Engineer: What surface does the binder cover on our target, a nuclear transport factor 2 family protein from Aliidiomarina? Here are the sequences.

Target: MRKVLGTLFFVIAISSHAYADTPDSAGAKAAVDHFLYGASINDAQIHGAFWADDLTYTSSRGTRFGRAELMSGMQGTTPIAEDQVTTWFSAEDVELKTYGETVIVNFTLISKNTDGDVIGRHYNSGVLVFRDNRWQAVNWNATAAAN

Starting 64-residue minibinder: VKPIDIQKLIRAIMNGDAKELEELVADYEQYIKDKKAAGMPTGYDEIALSLLKRMYKAAEEDEQ

Predicted starting complex, target first:
């Protein structure tokens, strides 16, 4: 029997926040989920905290940039209320490969509109390191799903 | 000064939609012009525009 993660996640939101600082795969998963929530609500502090200062990001358009360029347009912005969110990001089919304090993460990024329609599917691959008491992404790739 | 649609910005960076990138480039060009006319700093906005233009140019090359 597969539990609906969305319902349990709403109850566990505080717990996943508490787990994001653990140097294990559960902490790495919690960091990814928190990052996607932060991006969804325009929280530049939550969103930006996921990216390491030494990030290399390769976009689905084949461009490469770092944390400063990625976050430049979000400087001075404030979060929006959840009822104002027009695109919800979530991760499906999450796979974590743990190598000590390094994790390779793969997942399907799902973008949904307010009606719950999927408006984007992108394969995301990243490398997380546990550094400064948090999981942070040092390498990221995104590619539009061919399917 | 009309603000940038930040949800659109985040979505365009994460997903790379060519139409949204094109619209954001135009929006940022106007936004920077308006901020300069109002005497406001534009340094971060110019960095964001430069990134969006690079992503947009990649999308334009797919049409060729």

Analyst: It covers a patch of strands, helices and loops. The binder's first helix lies against target Met74, Phe89 and Leu109, and its third runs past target Arg61, Glu69 and Ser72. Every structure and outcome here is a model's prediction, untested by experiment.

Engineer: With the starting design as the baseline, does swapping in Ile6Val and Tyr28His do anything to binding?

Analyst: Yes, it weakens predicted binding. In the first helix, Val6 keeps isoleucine's contacts with target Asn42 and Thr77. In the second, His28 loses tyrosine's faint touch on target Gly73. Binder Asn15 also drops its backbone hydrogen bond to target Ser60. Neither swap can be blamed individually.

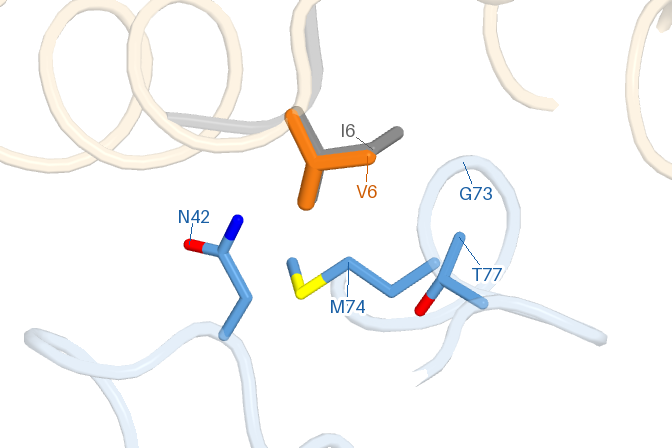
Ile6Val near target Asn42 and Thr77, with the old side chain gray, the new one orange and target residues blue. Dashes in these pictures mark polar contacts in a single prediction; the text counts only contacts that most of the models share.

Engineer: Tell me plainly whether Ile10Val helps or harms.

Analyst: Neither, really, in the prediction, so the baseline stays. The shorter first-helix side chain leaves target Asn42 but still meets Ala39, Met74 and Phe89, apparently enough to preserve the hydrophobic fit.

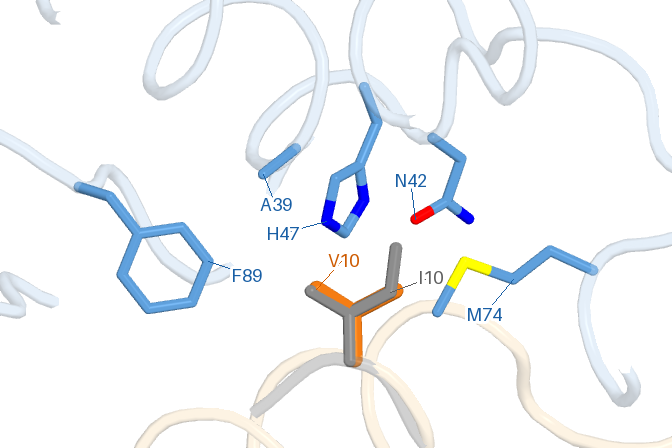
Ile10Val among target Ala39, Asn42, Met74 and Phe89.

Engineer: Does the mutant with Gln7His and Met14Leu outperform the baseline?

Analyst: No, it is predicted to underperform badly, with no reliable bound arrangement. In the baseline's first helix, Gln7 hydrogen-bonds to target Gln84 and Thr86, while Met14 rests against target Phe89 and Leu109. Disturbing either could be responsible.

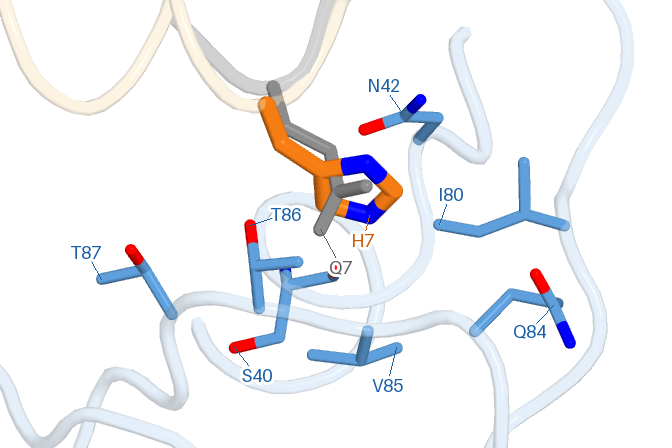
Gln7His near target Gln84 and Thr86, with the mutant laid onto the baseline pose.

Engineer: I wonder whether Ala18Lys makes this a weaker binder.

Analyst: Stronger, in fact, by prediction, and it becomes the baseline. Ala18, in the second helix, has no lasting target contact, and lysine only grazes target Arg61. Elsewhere, binder Glu63 gains contact with that arginine, binder Arg54 meets target Thr63, and binder Gln7 trades target Gln84's backbone for Ser40's. The benefit may be indirect, since lysine's own contact hardly explains it.

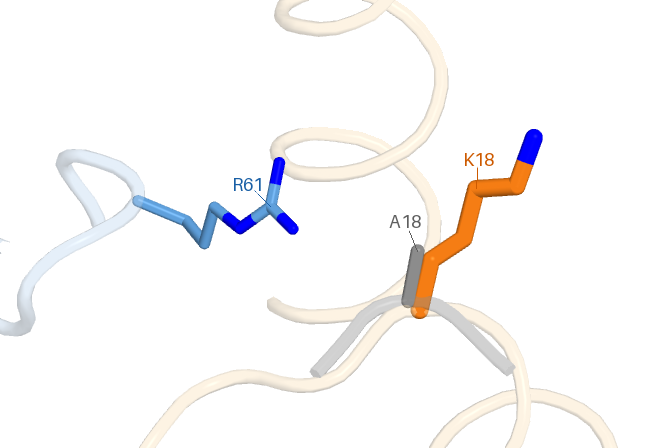
Ala18Lys beside target Arg61.

Engineer: Would Gly16Ile help or hurt the interaction?

Analyst: Hurt, severely, in the model, which finds no convincing placement. Gly16 sits in the loop after the first helix, its backbone hydrogen-bonded to target Arg61. A beta-branched side chain may prevent the turn that glycine allows.

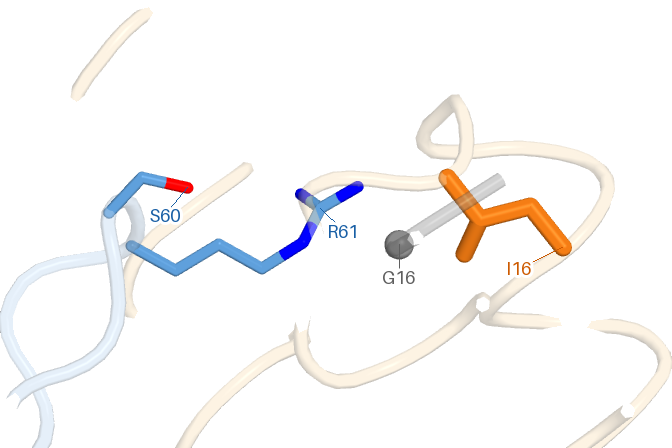
Gly16Ile beside target Ser60 and Arg61.

Engineer: Does Gly16Tyr cost us anything?

Analyst: Yes, predicted binding drops, though less than with isoleucine. Tyrosine lies against target Ser59 and Arg61, but the backbone hydrogen bond goes, and binder Ala59 and Glu63 leave that arginine. Both substitutions suggest this loop needs glycine's small size or flexibility.

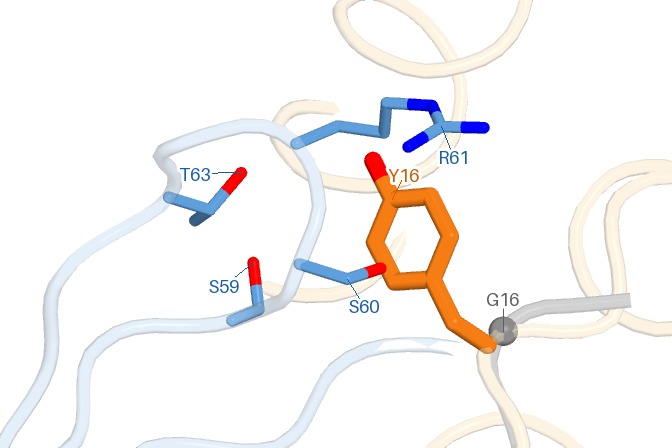
Gly16Tyr near target Ser59, Ser60, Arg61 and Thr63.

Engineer: Does Ile10Gln affect binding at all?

Analyst: Yes, it sharply weakens computed binding. Glutamine keeps target Met74 and Phe89 but loses Ala39 and Asn42. Since valine is tolerated without Asn42, the likelier problem is a polar amide in a greasy site, where shedding its water brings little return.

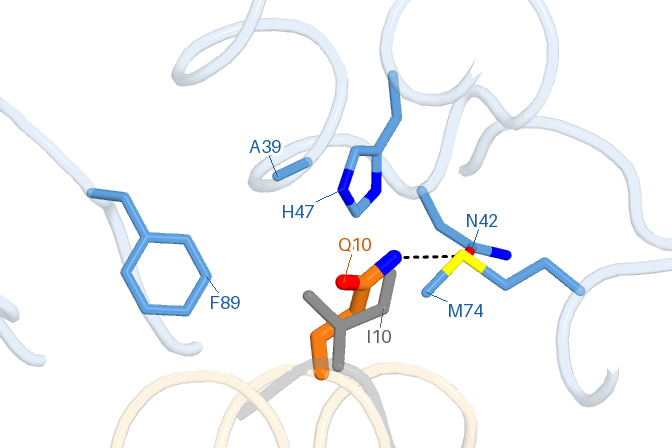
Ile10Gln among target Ala39, Asn42, Met74 and Phe89.

Engineer: Plainly, do Ile13Arg and Tyr44His together help or harm?

Analyst: They do great harm in the prediction. Ile13, in the first helix, brushes target Tyr57, Phe65, Leu70 and Met74, while Tyr44, in the third, leans on target Gln75. Neither replacement holds a contact, the binder shifts, and its Gln7 loses the bonds to target Thr86. A charge facing that nonpolar patch is a plausible cause, but histidine may contribute.

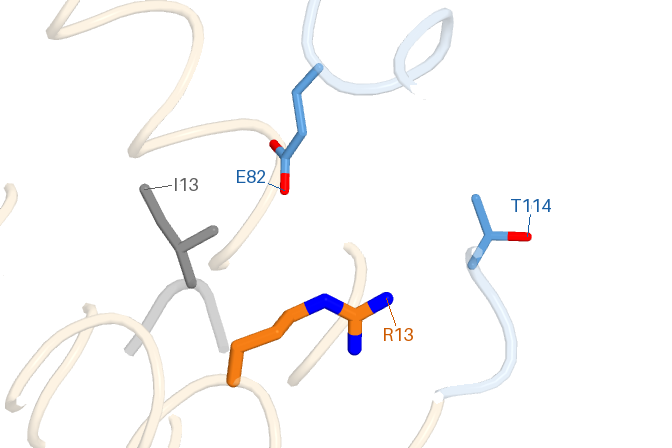
Ile13Arg with target Glu82 and Thr114, the old binder laid onto the new pose.

Engineer: Is it correct that Arg54Met with Glu63Arg beats the baseline?

Analyst: No, it is predicted to fall far behind, without a dependable pose. Both third-helix residues normally form salt bridges, Arg54 with target Glu69 and Glu63 with target Arg61. Methionine removes one charge, and the new arginine would face a like charge. Either could matter.

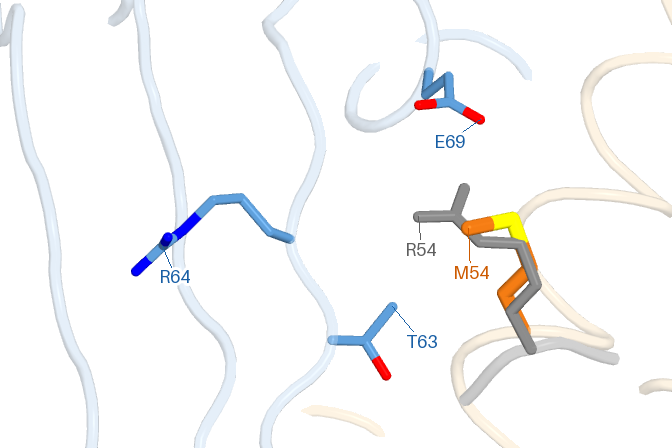
Arg54Met near target Thr63, Arg64 and Glu69, with the mutant laid onto the baseline pose.

Engineer: Might Ala59Leu make it a weaker binder?

Analyst: Yes, much weaker as modelled, with no trustworthy docking. Ala59, in the third helix, sits against target Arg61, and there may be room for little more than its methyl group.

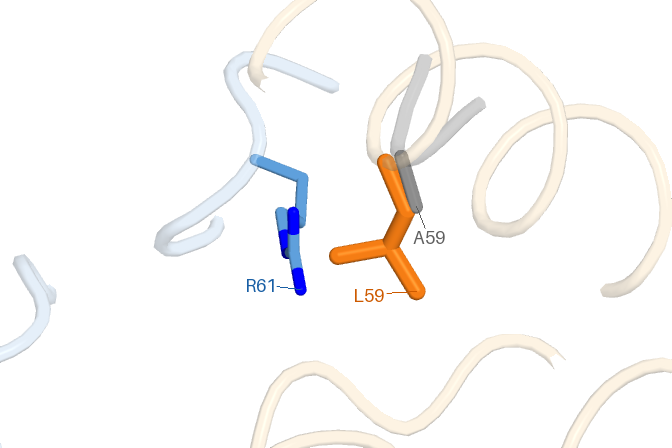
Ala59Leu beside target Arg61, with the mutant laid onto the baseline pose.

Engineer: Would Ala48Gly help or hurt?

Analyst: Hurt, the prediction says. This third-helix position keeps its backbone hydrogen bond to target Ser72 but no longer packs against it. Losing the methyl probably leaves a gap, and glycine also tends to loosen helices.

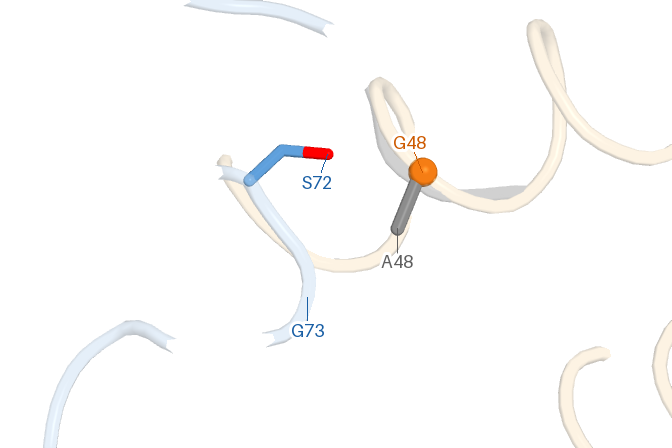
Ala48Gly beside target Ser72 and Gly73.

Engineer: Is there a binding cost to Ala58Trp?

Analyst: Yes, some predicted binding is lost. Alanine nestles against target Arg61 from the third helix, whereas tryptophan hydrogen-bonds to that residue's backbone. Binder Leu21 and Met55 gain contact with the arginine, but binder Asp62 loses its salt bridge to it and Glu63 its packing. The large ring seems to displace more than it supplies.

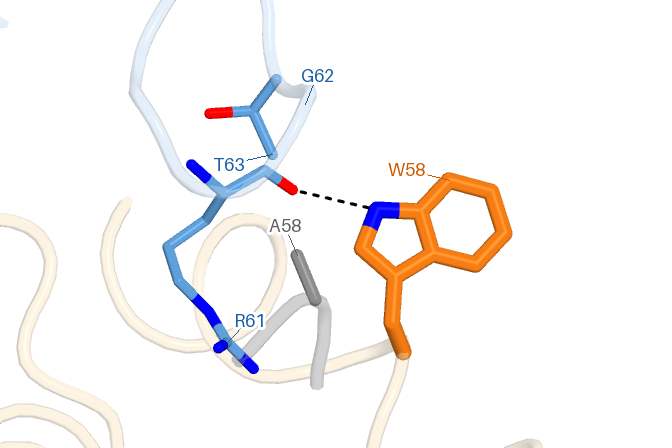
Ala58Trp near target Arg61, Gly62 and Thr63.

Engineer: Does Leu9Met do anything to binding?

Analyst: Yes, the model has it weaker. In the first helix, methionine keeps leucine's contact with target Gly73 and adds Met74, while binder Glu63 slips off target Arg61. These contacts don't clearly explain the decline.

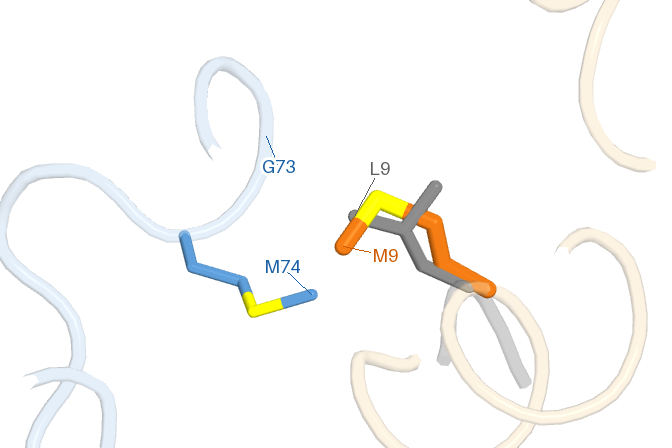
Leu9Met beside target Gly73 and Met74.

Engineer: Tell me whether Arg11Gln with Met55Gln helps or harms.

Analyst: It harms predicted binding greatly. In the first helix, Arg11's hydrogen bond and packing with target Thr87 give way to glutamine touching target Phe89, which binder Met14 no longer reaches. In the third, Gln55 keeps methionine's contact with target Thr63 and adds hydrogen bonds to it and Ser59. Those new bonds apparently don't compensate, though the swaps' effects can't be separated.

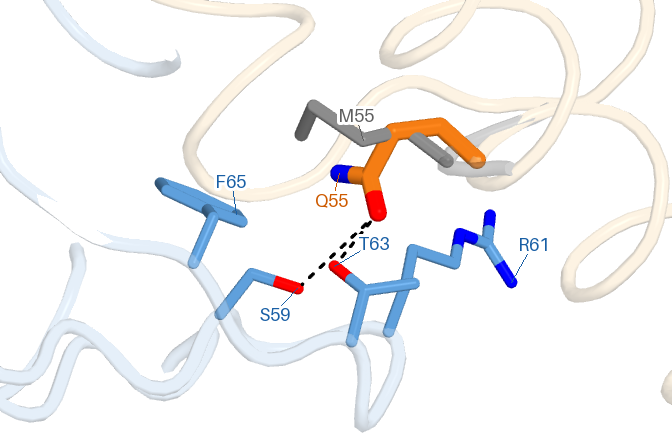
Met55Gln near target Ser59, Arg61, Thr63 and Phe65.

Engineer: Would you say the Ala59Trp mutant outperforms the baseline?

Analyst: No, its computed performance is far poorer, and no credible complex emerges. As with leucine, bulk replaces alanine's close contact with target Arg61, strengthening the inference that space there is tight.

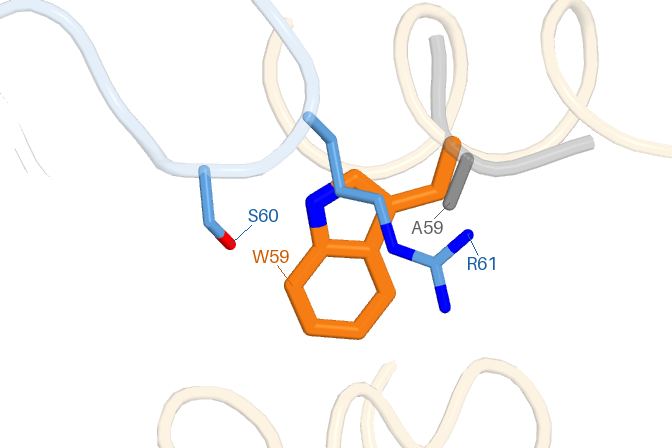
Ala59Trp beside target Ser60 and Arg61, with the mutant laid onto the baseline pose.

Engineer: I wonder if Arg11Tyr with Arg54Met weakens the binder.

Analyst: Yes, drastically in the prediction, leaving its position uncertain. Baseline Arg11 hydrogen-bonds to target Thr87, and Arg54 both pairs with target Glu69 and hydrogen-bonds to target Arg64's backbone. Methionine can make neither polar link. Both mutants containing Arg54Met fare badly, but each carries another swap.

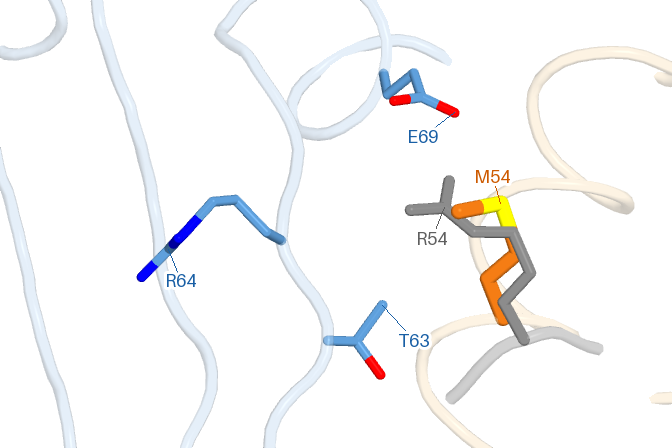
Arg54Met near target Thr63, Arg64 and Glu69, with the mutant laid onto the baseline pose.

Engineer: Would Gln7His with Arg11Pro help or hurt?

Analyst: Hurt, heavily, in the model, which cannot settle on a binding mode. Baseline Gln7 hydrogen-bonds to target Ser40, Asn42 and Thr86, and Arg11 to target Thr87. Histidine may not reproduce glutamine's geometry, and proline could kink the first helix. Their shares are unknown.

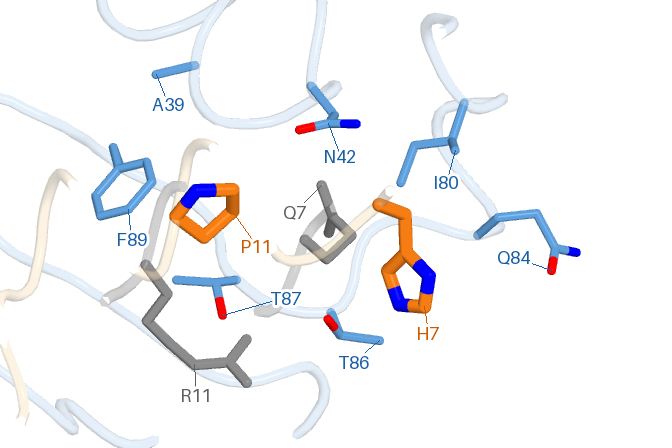
Gln7His and Arg11Pro near target Asn42, Thr86 and Thr87.

Engineer: Do Ile6Gln and Tyr44Asn cost us anything?

Analyst: Yes, expected binding falls. Gln6 retains target Asn42 and Thr77 and adds a hydrogen bond to target Gly73's backbone, while Asn44 still touches target Gln75. Binder Ile10 loses target Ala39, however, and binder Arg54 leaves target Thr63. The amides may pack less well than the side chains they replace, but neither is isolated.

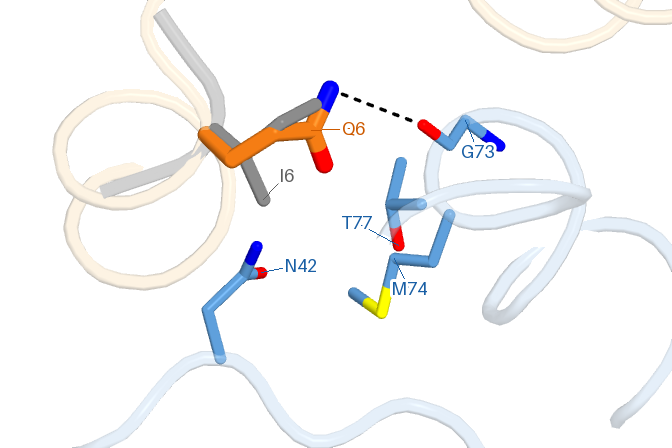
Ile6Gln near target Asn42, Gly73 and Thr77.

Engineer: Do Met14Phe and Asn15Leu do anything to binding?

Analyst: Yes, they strengthen predicted binding, and this mutant becomes the baseline. At the end of the first helix, Phe14 keeps methionine's contacts with target Phe89 and Leu109 and adds Phe35, Ala39 and His47. Leu15 gives up asparagine's hydrogen bonds to target Ser60 and Ser111, but packs against Ser111 and His122 and keeps the backbone bond to His122. Fuller filling of an aromatic pocket is a plausible reason, although the credit belongs to the pair.

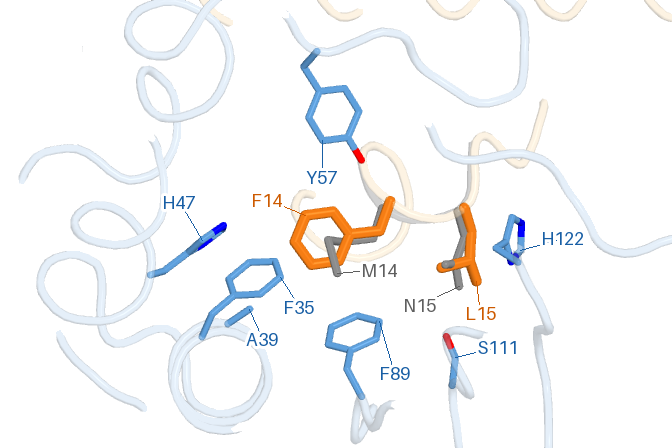
Met14Phe and Asn15Leu among target Phe35, His47, Phe89, Ser111 and His122.

Engineer: Which design comes out best overall?

Analyst: That one, carrying Met14Phe, Asn15Leu and Ala18Lys. It is predicted to bind far better than the start, with a confidently modelled interface.

Its sequence: VKPIDIQKLIRAIFLGDKKELEELVADYEQYIKDKKAAGMPTGYDEIALSLLKRMYKAAEEDEQ

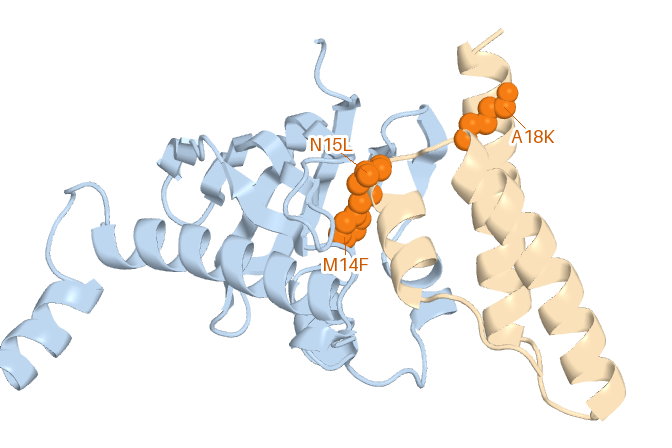
The final complex, with the target pale blue, the binder pale orange and side chains that differ from the start as orange spheres.

Engineer: So what does this target want from a binder?

Analyst: The predictions favor a hydrophobic face on the first helix: isoleucine or valine at binder position 10 against target Met74 and Phe89, and Phe14 together with Leu15 reaching target Phe35, Leu109 and His122. They also favor keeping binder Leu9 and, on evidence from paired swaps, Ile6, Ile13 and Tyr44.

Around that core, they favor retaining polar links: binder Gln7 to target Thr86, Arg11 to target Thr87, and Arg54 to target Glu69, though these too change only in pairs. Target Arg61 appears to want small binder neighbors, Gly16, Ala58 and Ala59, with acidic Asp62 and Glu63 supplying salt bridges. Binder Lys18 is favored nearby, for unclear reasons.

The predictions argue against a polar side chain at binder position 10, bulk at 16, 58 or 59, and glycine at 48. A new hydrogen bond offers no assurance if it disturbs the surrounding fit.